The target was a bacterial protein containing a large polyvalent protein-associated domain, and the sequence used may be just one domain of it. The site comprised β-strands with both nonpolar and acidic side chains, together with neighbouring helices and loops rich in charged residues.

Target sequence: MLKFLKVLFGDGGHVELVPASSSQNNQEQPFKHPSKAQLEECDRLGLEVKTGMSSRDIWQMVNDAKKDPRIKALDNAYLAQQRAIQEAEDREEYGDVIVDNFKRMEALCRAGVHHIVIFKKGKQVDADVFEFESANIDDENEKKISVMIEGYRPKIYKPRGDSPHIDWNKEIVFKSDQILEVETLPTPIDLFDIDSFEKAQERANQLKQKYL

Starting design, a 94-residue minibinder: GRGKRWYDFDIYVQAGRRLWVVRVRTSHPRADAPSRIAALELSPEHEEAREEADERDGRNEARRERRRRYLDDRFLRRVVQTIAAIVRRLERRQ

All structures and binding effects were computed, not measured.

## Trial 1: D32E/Y70E

With D32E/Y70E, the binder was predicted to bind the target worse than the start. These substitutions lengthened an acidic side chain in binder helix 1 and replaced an aromatic ring in helix 2 with an acid. Neither design could be placed reliably on the target, so no contact explained the decline. The start remained the working design.

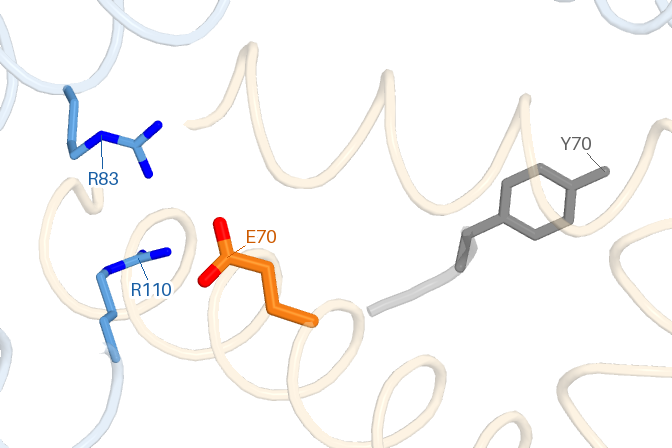
Y70E near target R83 and R110 (blue), with the old side chain in gray, the new one in orange and the old binder laid onto the new pose. In every panel, a dashed line is a polar contact in that particular model; the text follows the consensus of the predictions, so the two can differ.

## Trial 2: L19P

As for L19P, modelled binding was looser. Proline lacks a backbone NH and may have distorted binder strand 2, but the binding mode was uncertain before and after. Leucine was kept.

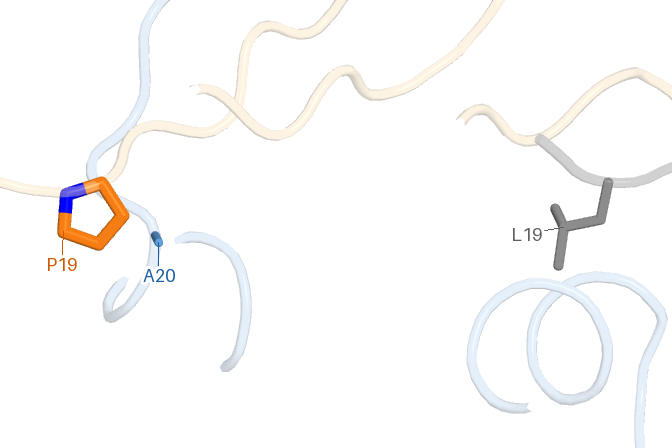
L19P near target A20, with the old binder overlaid on the new pose.

## Trial 3: Y70R

Our model suggested that Y70R hindered recognition of the target. Both charges had now fared poorly at this position in binder helix 2, though the acid had come with a second substitution. The ring may have been useful, but there was no dependable pose to show how. Tyrosine stayed.

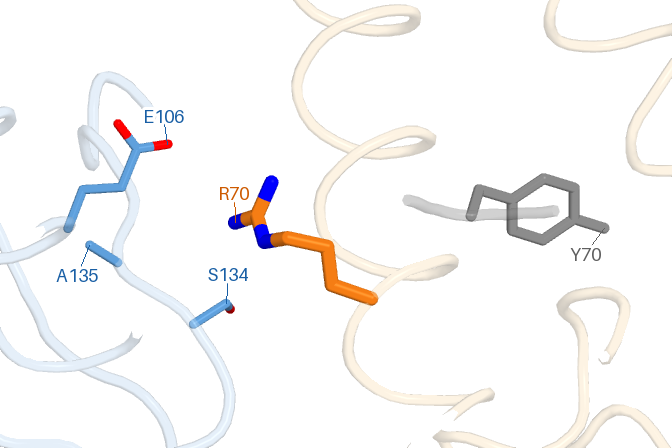
Y70R near target E106, S134 and A135, with the old binder overlaid on the new pose.

## Trial 4: D73I

When D73I was made, predicted binding worsened. An acid in binder helix 2 became a branched hydrocarbon, and the binder still found no settled position, leaving the cause unknown. The substitution was dropped.

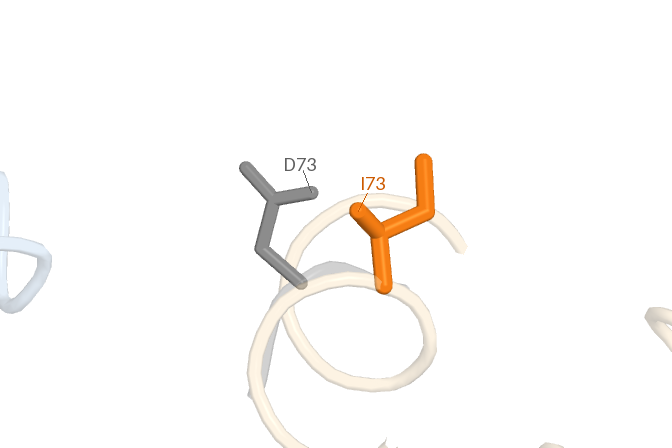
D73I, with no target residue near enough to draw.

## Trial 5: R23L/R66Y

For R23L/R66Y, computed binding was looser than for the working design. The pair removed positive charges from binder strand 2 and helix 2. With placement still uncertain, the loss could not be traced to a contact, and the starting sequence was retained.

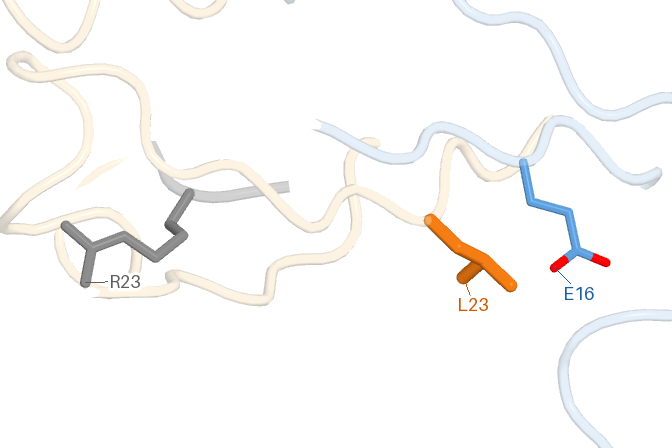
R23L near target E16, with the old binder overlaid on the new pose.

## Trial 6: R63K/Q81D

Our model suggested that R63K/Q81D greatly enhanced recognition of the target. The previously uncertain complex now had a well-defined arrangement. In binder helix 2, K63 lay against target F192, a contact that suits lysine's long aliphatic stem. Binder D81, in the same helix, sat near target E171, where like charges would ordinarily repel. These contacts did not readily explain so large a gain, and neither substitution was tested alone. Both entered the working design.

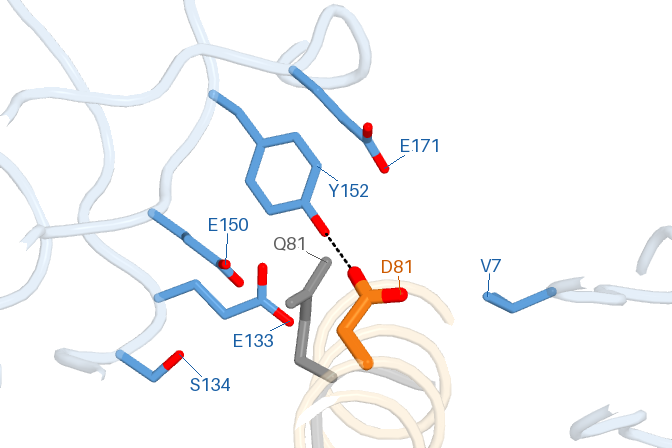
Q81D among target V7, E133, S134, E150, Y152 and E171.

## Trial 7: A85F

With A85F, the binder was expected to bind far worse. Binder A85, in helix 2, had made no consistent target contact, yet with phenylalanine there the complex lost its defined pose. The bulky ring may have crowded the binder's fold or the nearby interface. Alanine was kept.

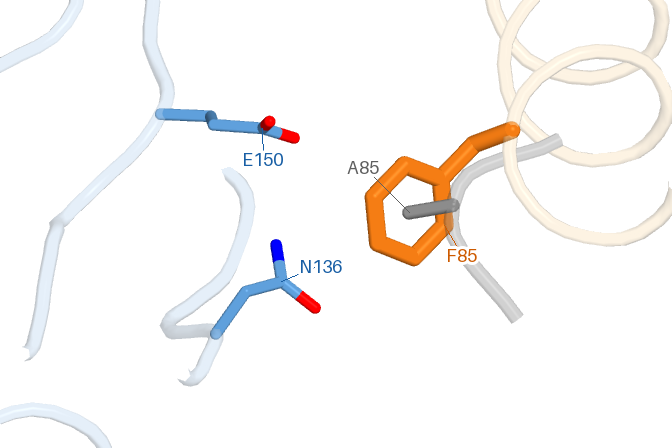
A85F near target N136 and E150.

## Trial 8: D32E/V87I

As for D32E/V87I, modelled binding was much looser. Binder D32 had rested against target A37 and hydrogen-bonded to its backbone, whereas the longer glutamate held no lasting contact. In binder helix 2, I87 met target F9 as valine had. Elsewhere, binder R23 and R78 lost hydrogen bonds to target Q29 and E133, and binder R36 lost its salt bridge to target E41. Aspartate's shorter reach probably fitted better, though the extra bulk of isoleucine could also have contributed. Neither was adopted.

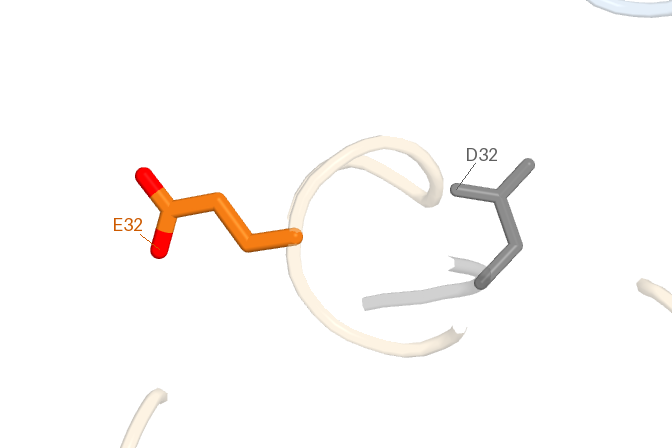
D32E, with the old binder overlaid on the new pose and no target residue near enough to draw.

## Trial 9: R23K/R92K

The model indicated that R23K/R92K strongly hindered recognition. In binder strand 2, K23 kept the backbone pairing with target E16 and the packing against V18, but lost arginine's hydrogen bond to Q29. In binder helix 2, R92 had formed salt bridges with target D139 and E140, while lysine only grazed D139. The binder shifted, and its V80 left target V15. Since charge was conserved, arginine's reach and broad hydrogen-bonding head probably mattered at one or both positions. Both arginines stayed.

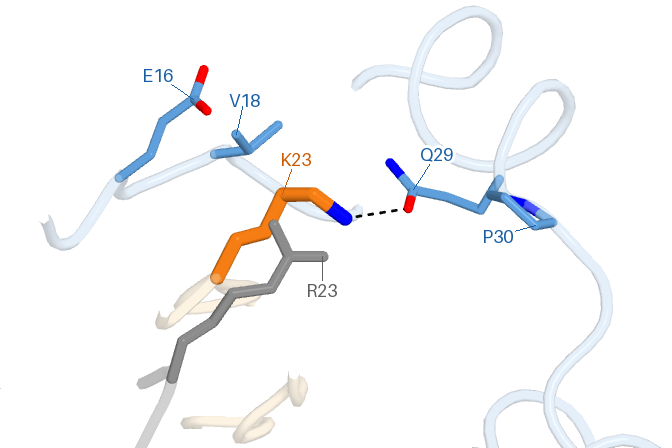
R23K beside target E16, V18, Q29 and P30.

## Trial 10: R18W/R89Q

When R18W/R89Q was made, predicted binding became far worse. In binder strand 2, R18 had no regular partner, and tryptophan merely brushed target P19 and A20. In binder helix 2, R89 had formed a salt bridge with target D90 and both packed against and hydrogen-bonded to Y94. The shorter, neutral glutamine kept none of this. The binder moved, gaining some contacts but separating its W6 and W20 from target G13 and V18. Losing a positive charge beside an acid was a plausible cause, though not an isolated one. The pair was discarded.

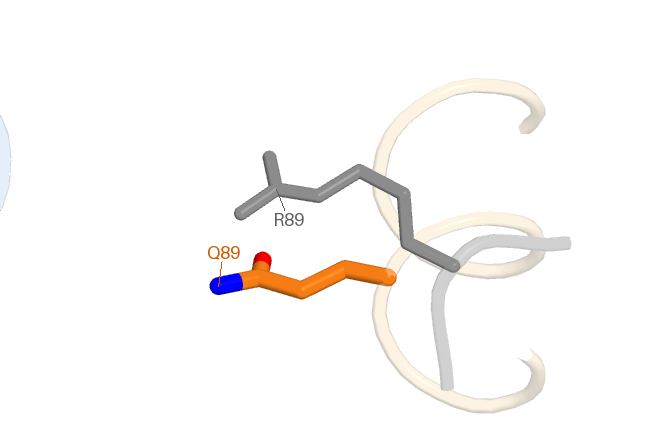
R89Q, with the old binder overlaid on the new pose and no target residue within drawing range.

## Trial 11: L71E

For L71E, computed binding was much looser. Neither side chain at this position in binder helix 2 engaged the target steadily. Nevertheless, the pose changed, and target D11 lost both its salt bridge with binder K4 and its packing with binder W6. The effect seemed indirect, perhaps because leucine supported the binder's own fold. Leucine was retained.

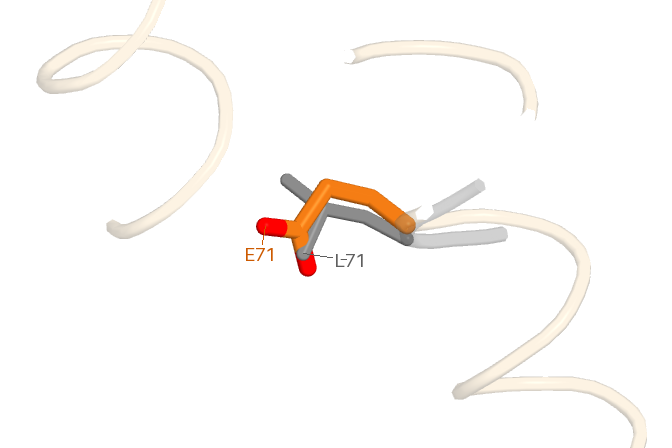
L71E, with the old binder overlaid on the new pose and no target residue close enough to show.

## Trial 12: T82I/R89W

Our model suggested that T82I/R89W severely hindered recognition. In binder helix 2, T82 had lacked a stable target partner, while R89 had held target D90 and Y94. The variant could no longer be placed reliably. This second setback on replacing binder R89 was consistent with a role for its charge, but again another substitution came with it. Neither was carried forward.

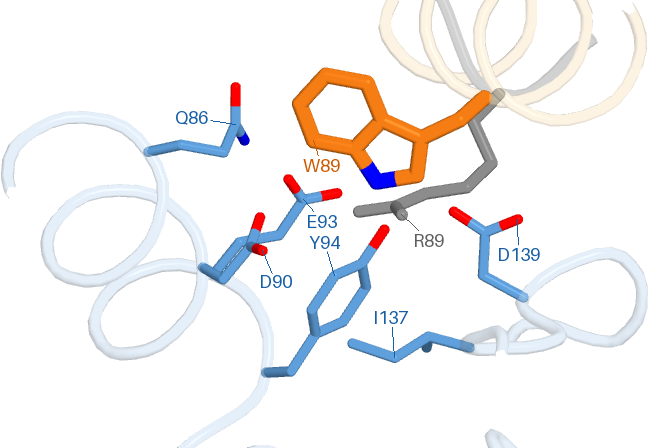
R89W near target D90, E93, Y94 and D139, with the variant overlaid on the earlier design's pose.

## Trial 13: V80A

With V80A, the binder was predicted to bind far worse. From helix 2, binder V80 had nestled against target L5, V15 and L17. Trimming it to a methyl group left no trustworthy pose, probably because alanine was too small to fill this hydrophobic patch. Valine stayed.

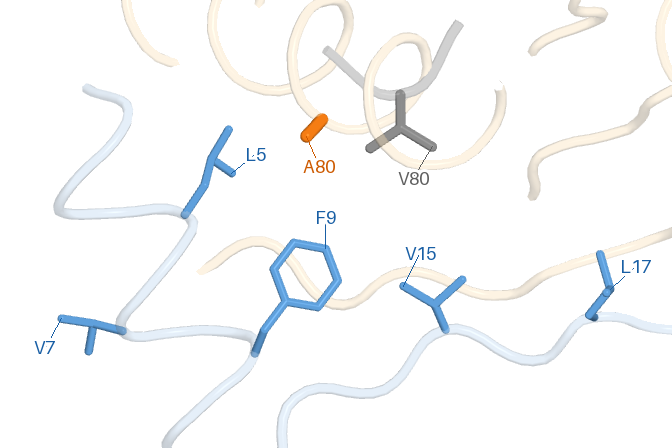
V80A beside target L5, V7, F9, V15 and L17.

## Trial 14: P44E

As for P44E, modelled binding was tighter. Proline in binder helix 1 had made no persistent target contact, whereas glutamate formed a salt bridge with target K72. Binder R36 exchanged its salt bridge with target E41 for a hydrogen bond to target S35. Binder R78 gained packing against target Y152 but lost its hydrogen bond to the E133 backbone, and binder I37 left target Q82. The new charge pair likely helped, and removing proline may also have steadied the helix. P44E joined the working design.

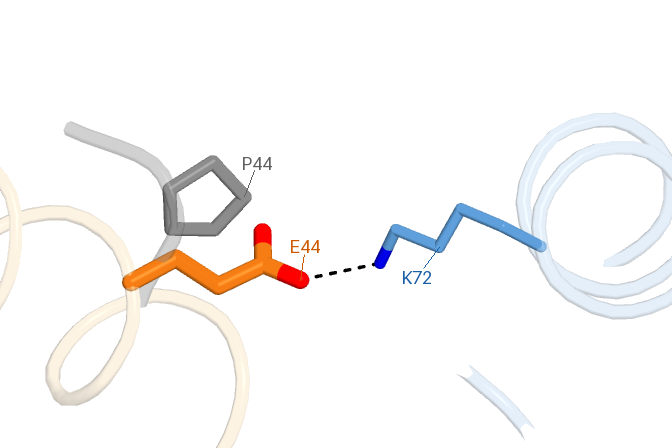
P44E beside target K72.

## Trial 15: L42I/R56N

The model indicated that L42I/R56N left recognition about the same. In binder helix 1, L42 had only skimmed target E133 and R56 had formed a salt bridge with target D190, and neither replacement maintained a contact. Binder R66 and R67 lost some contacts with target loops, while binder I37, L40 and Y70 gained contacts with target Q82, L79 and E131, respectively. Gains may have offset losses. The working design was left unchanged.

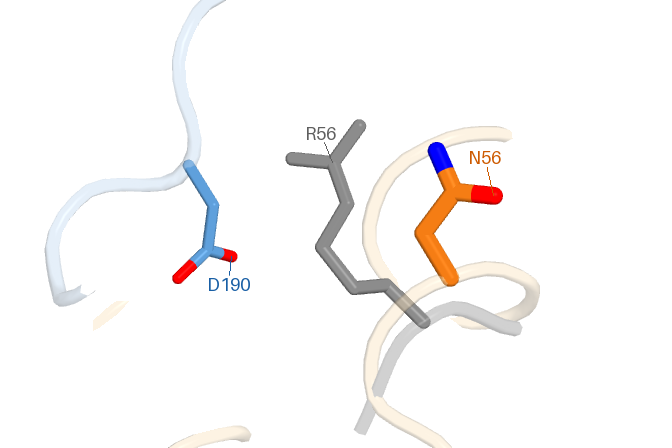
R56N near target D190.

## Trial 16: D8W/L19D

When D8W/L19D was made, expected binding was far worse. D8, in binder strand 1, had only lightly touched target K32. Binder L19 had paired with the backbone of target A20 and packed against A20, R56 and W59. The variant had no well-defined pose. Aspartate probably suited that packing role poorly, although the new tryptophan could have shared the blame. Both substitutions were dropped.

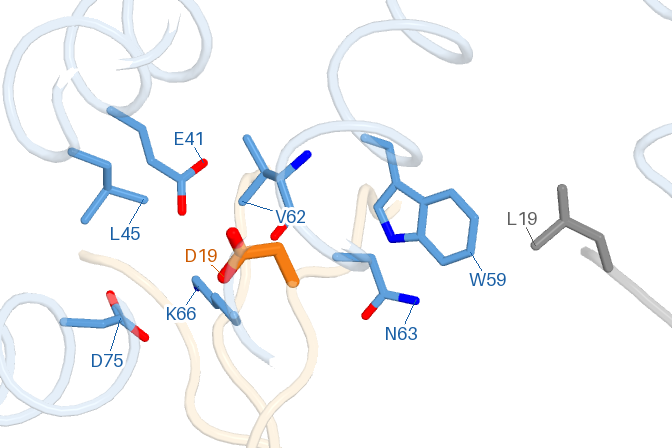
L19D near target L45, W59, V62 and K66, with the variant overlaid on the earlier design's pose.

## Final design

The best design carried P44E/R63K/Q81D. It had a confidently modelled interface and was predicted to bind far better than the start.

Final sequence: GRGKRWYDFDIYVQAGRRLWVVRVRTSHPRADAPSRIAALELSEEHEEAREEADERDGRNEAKRERRRRYLDDRFLRRVVDTIAAIVRRLERRQ

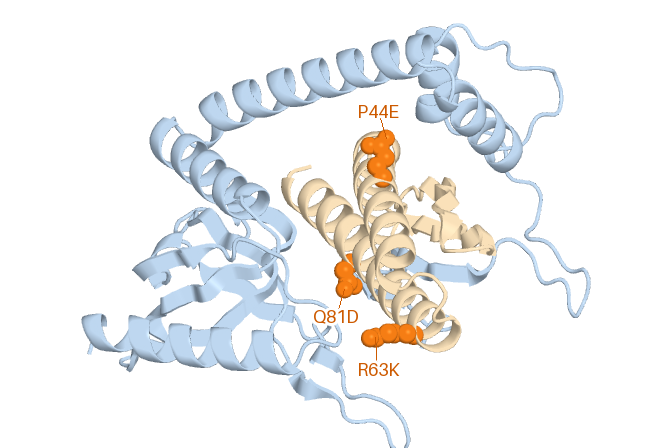
The final complex, with the target in pale blue, the binder in pale orange and the P44E/R63K/Q81D side chains as orange spheres.

## What the target wanted

The predictions favored a binder that paired a strand with the target's backbone and covered the adjoining hydrophobic surface. Binder L19, V21, R23 and R25 made backbone hydrogen bonds to target A20, V18, E16 and H14, respectively. From helix 2, binder L76, V80, I83, A84 and V87 covered the patch formed by target L5, V7, F9, V15 and L17. The clearest evidence was at binder position 80, which needed more nonpolar bulk than alanine offered.

Around this core, the predictions favored complementary charges: binder E44 facing target K72, and binder arginines at 66, 67, 74, 78, 89 and 92 facing target acids. In the final complex, binder R89 and R92 both reached target D139. Of these charged positions, only 44 was tested alone, and K63 and D81 were supported only as a pair. Not every salt bridge appeared essential, since that of binder R56 was lost with little net change.

The predictions argued against proline at binder position 19, and against glutamate at 71 or a bulky ring at 85, even though L71 and A85 made no steady target contact. Paired substitutions suggested, less firmly, avoiding an acid at binder position 19, a longer acid at 32, and replacement of the arginines at 23, 89 and 92, even by lysine at 23 and 92.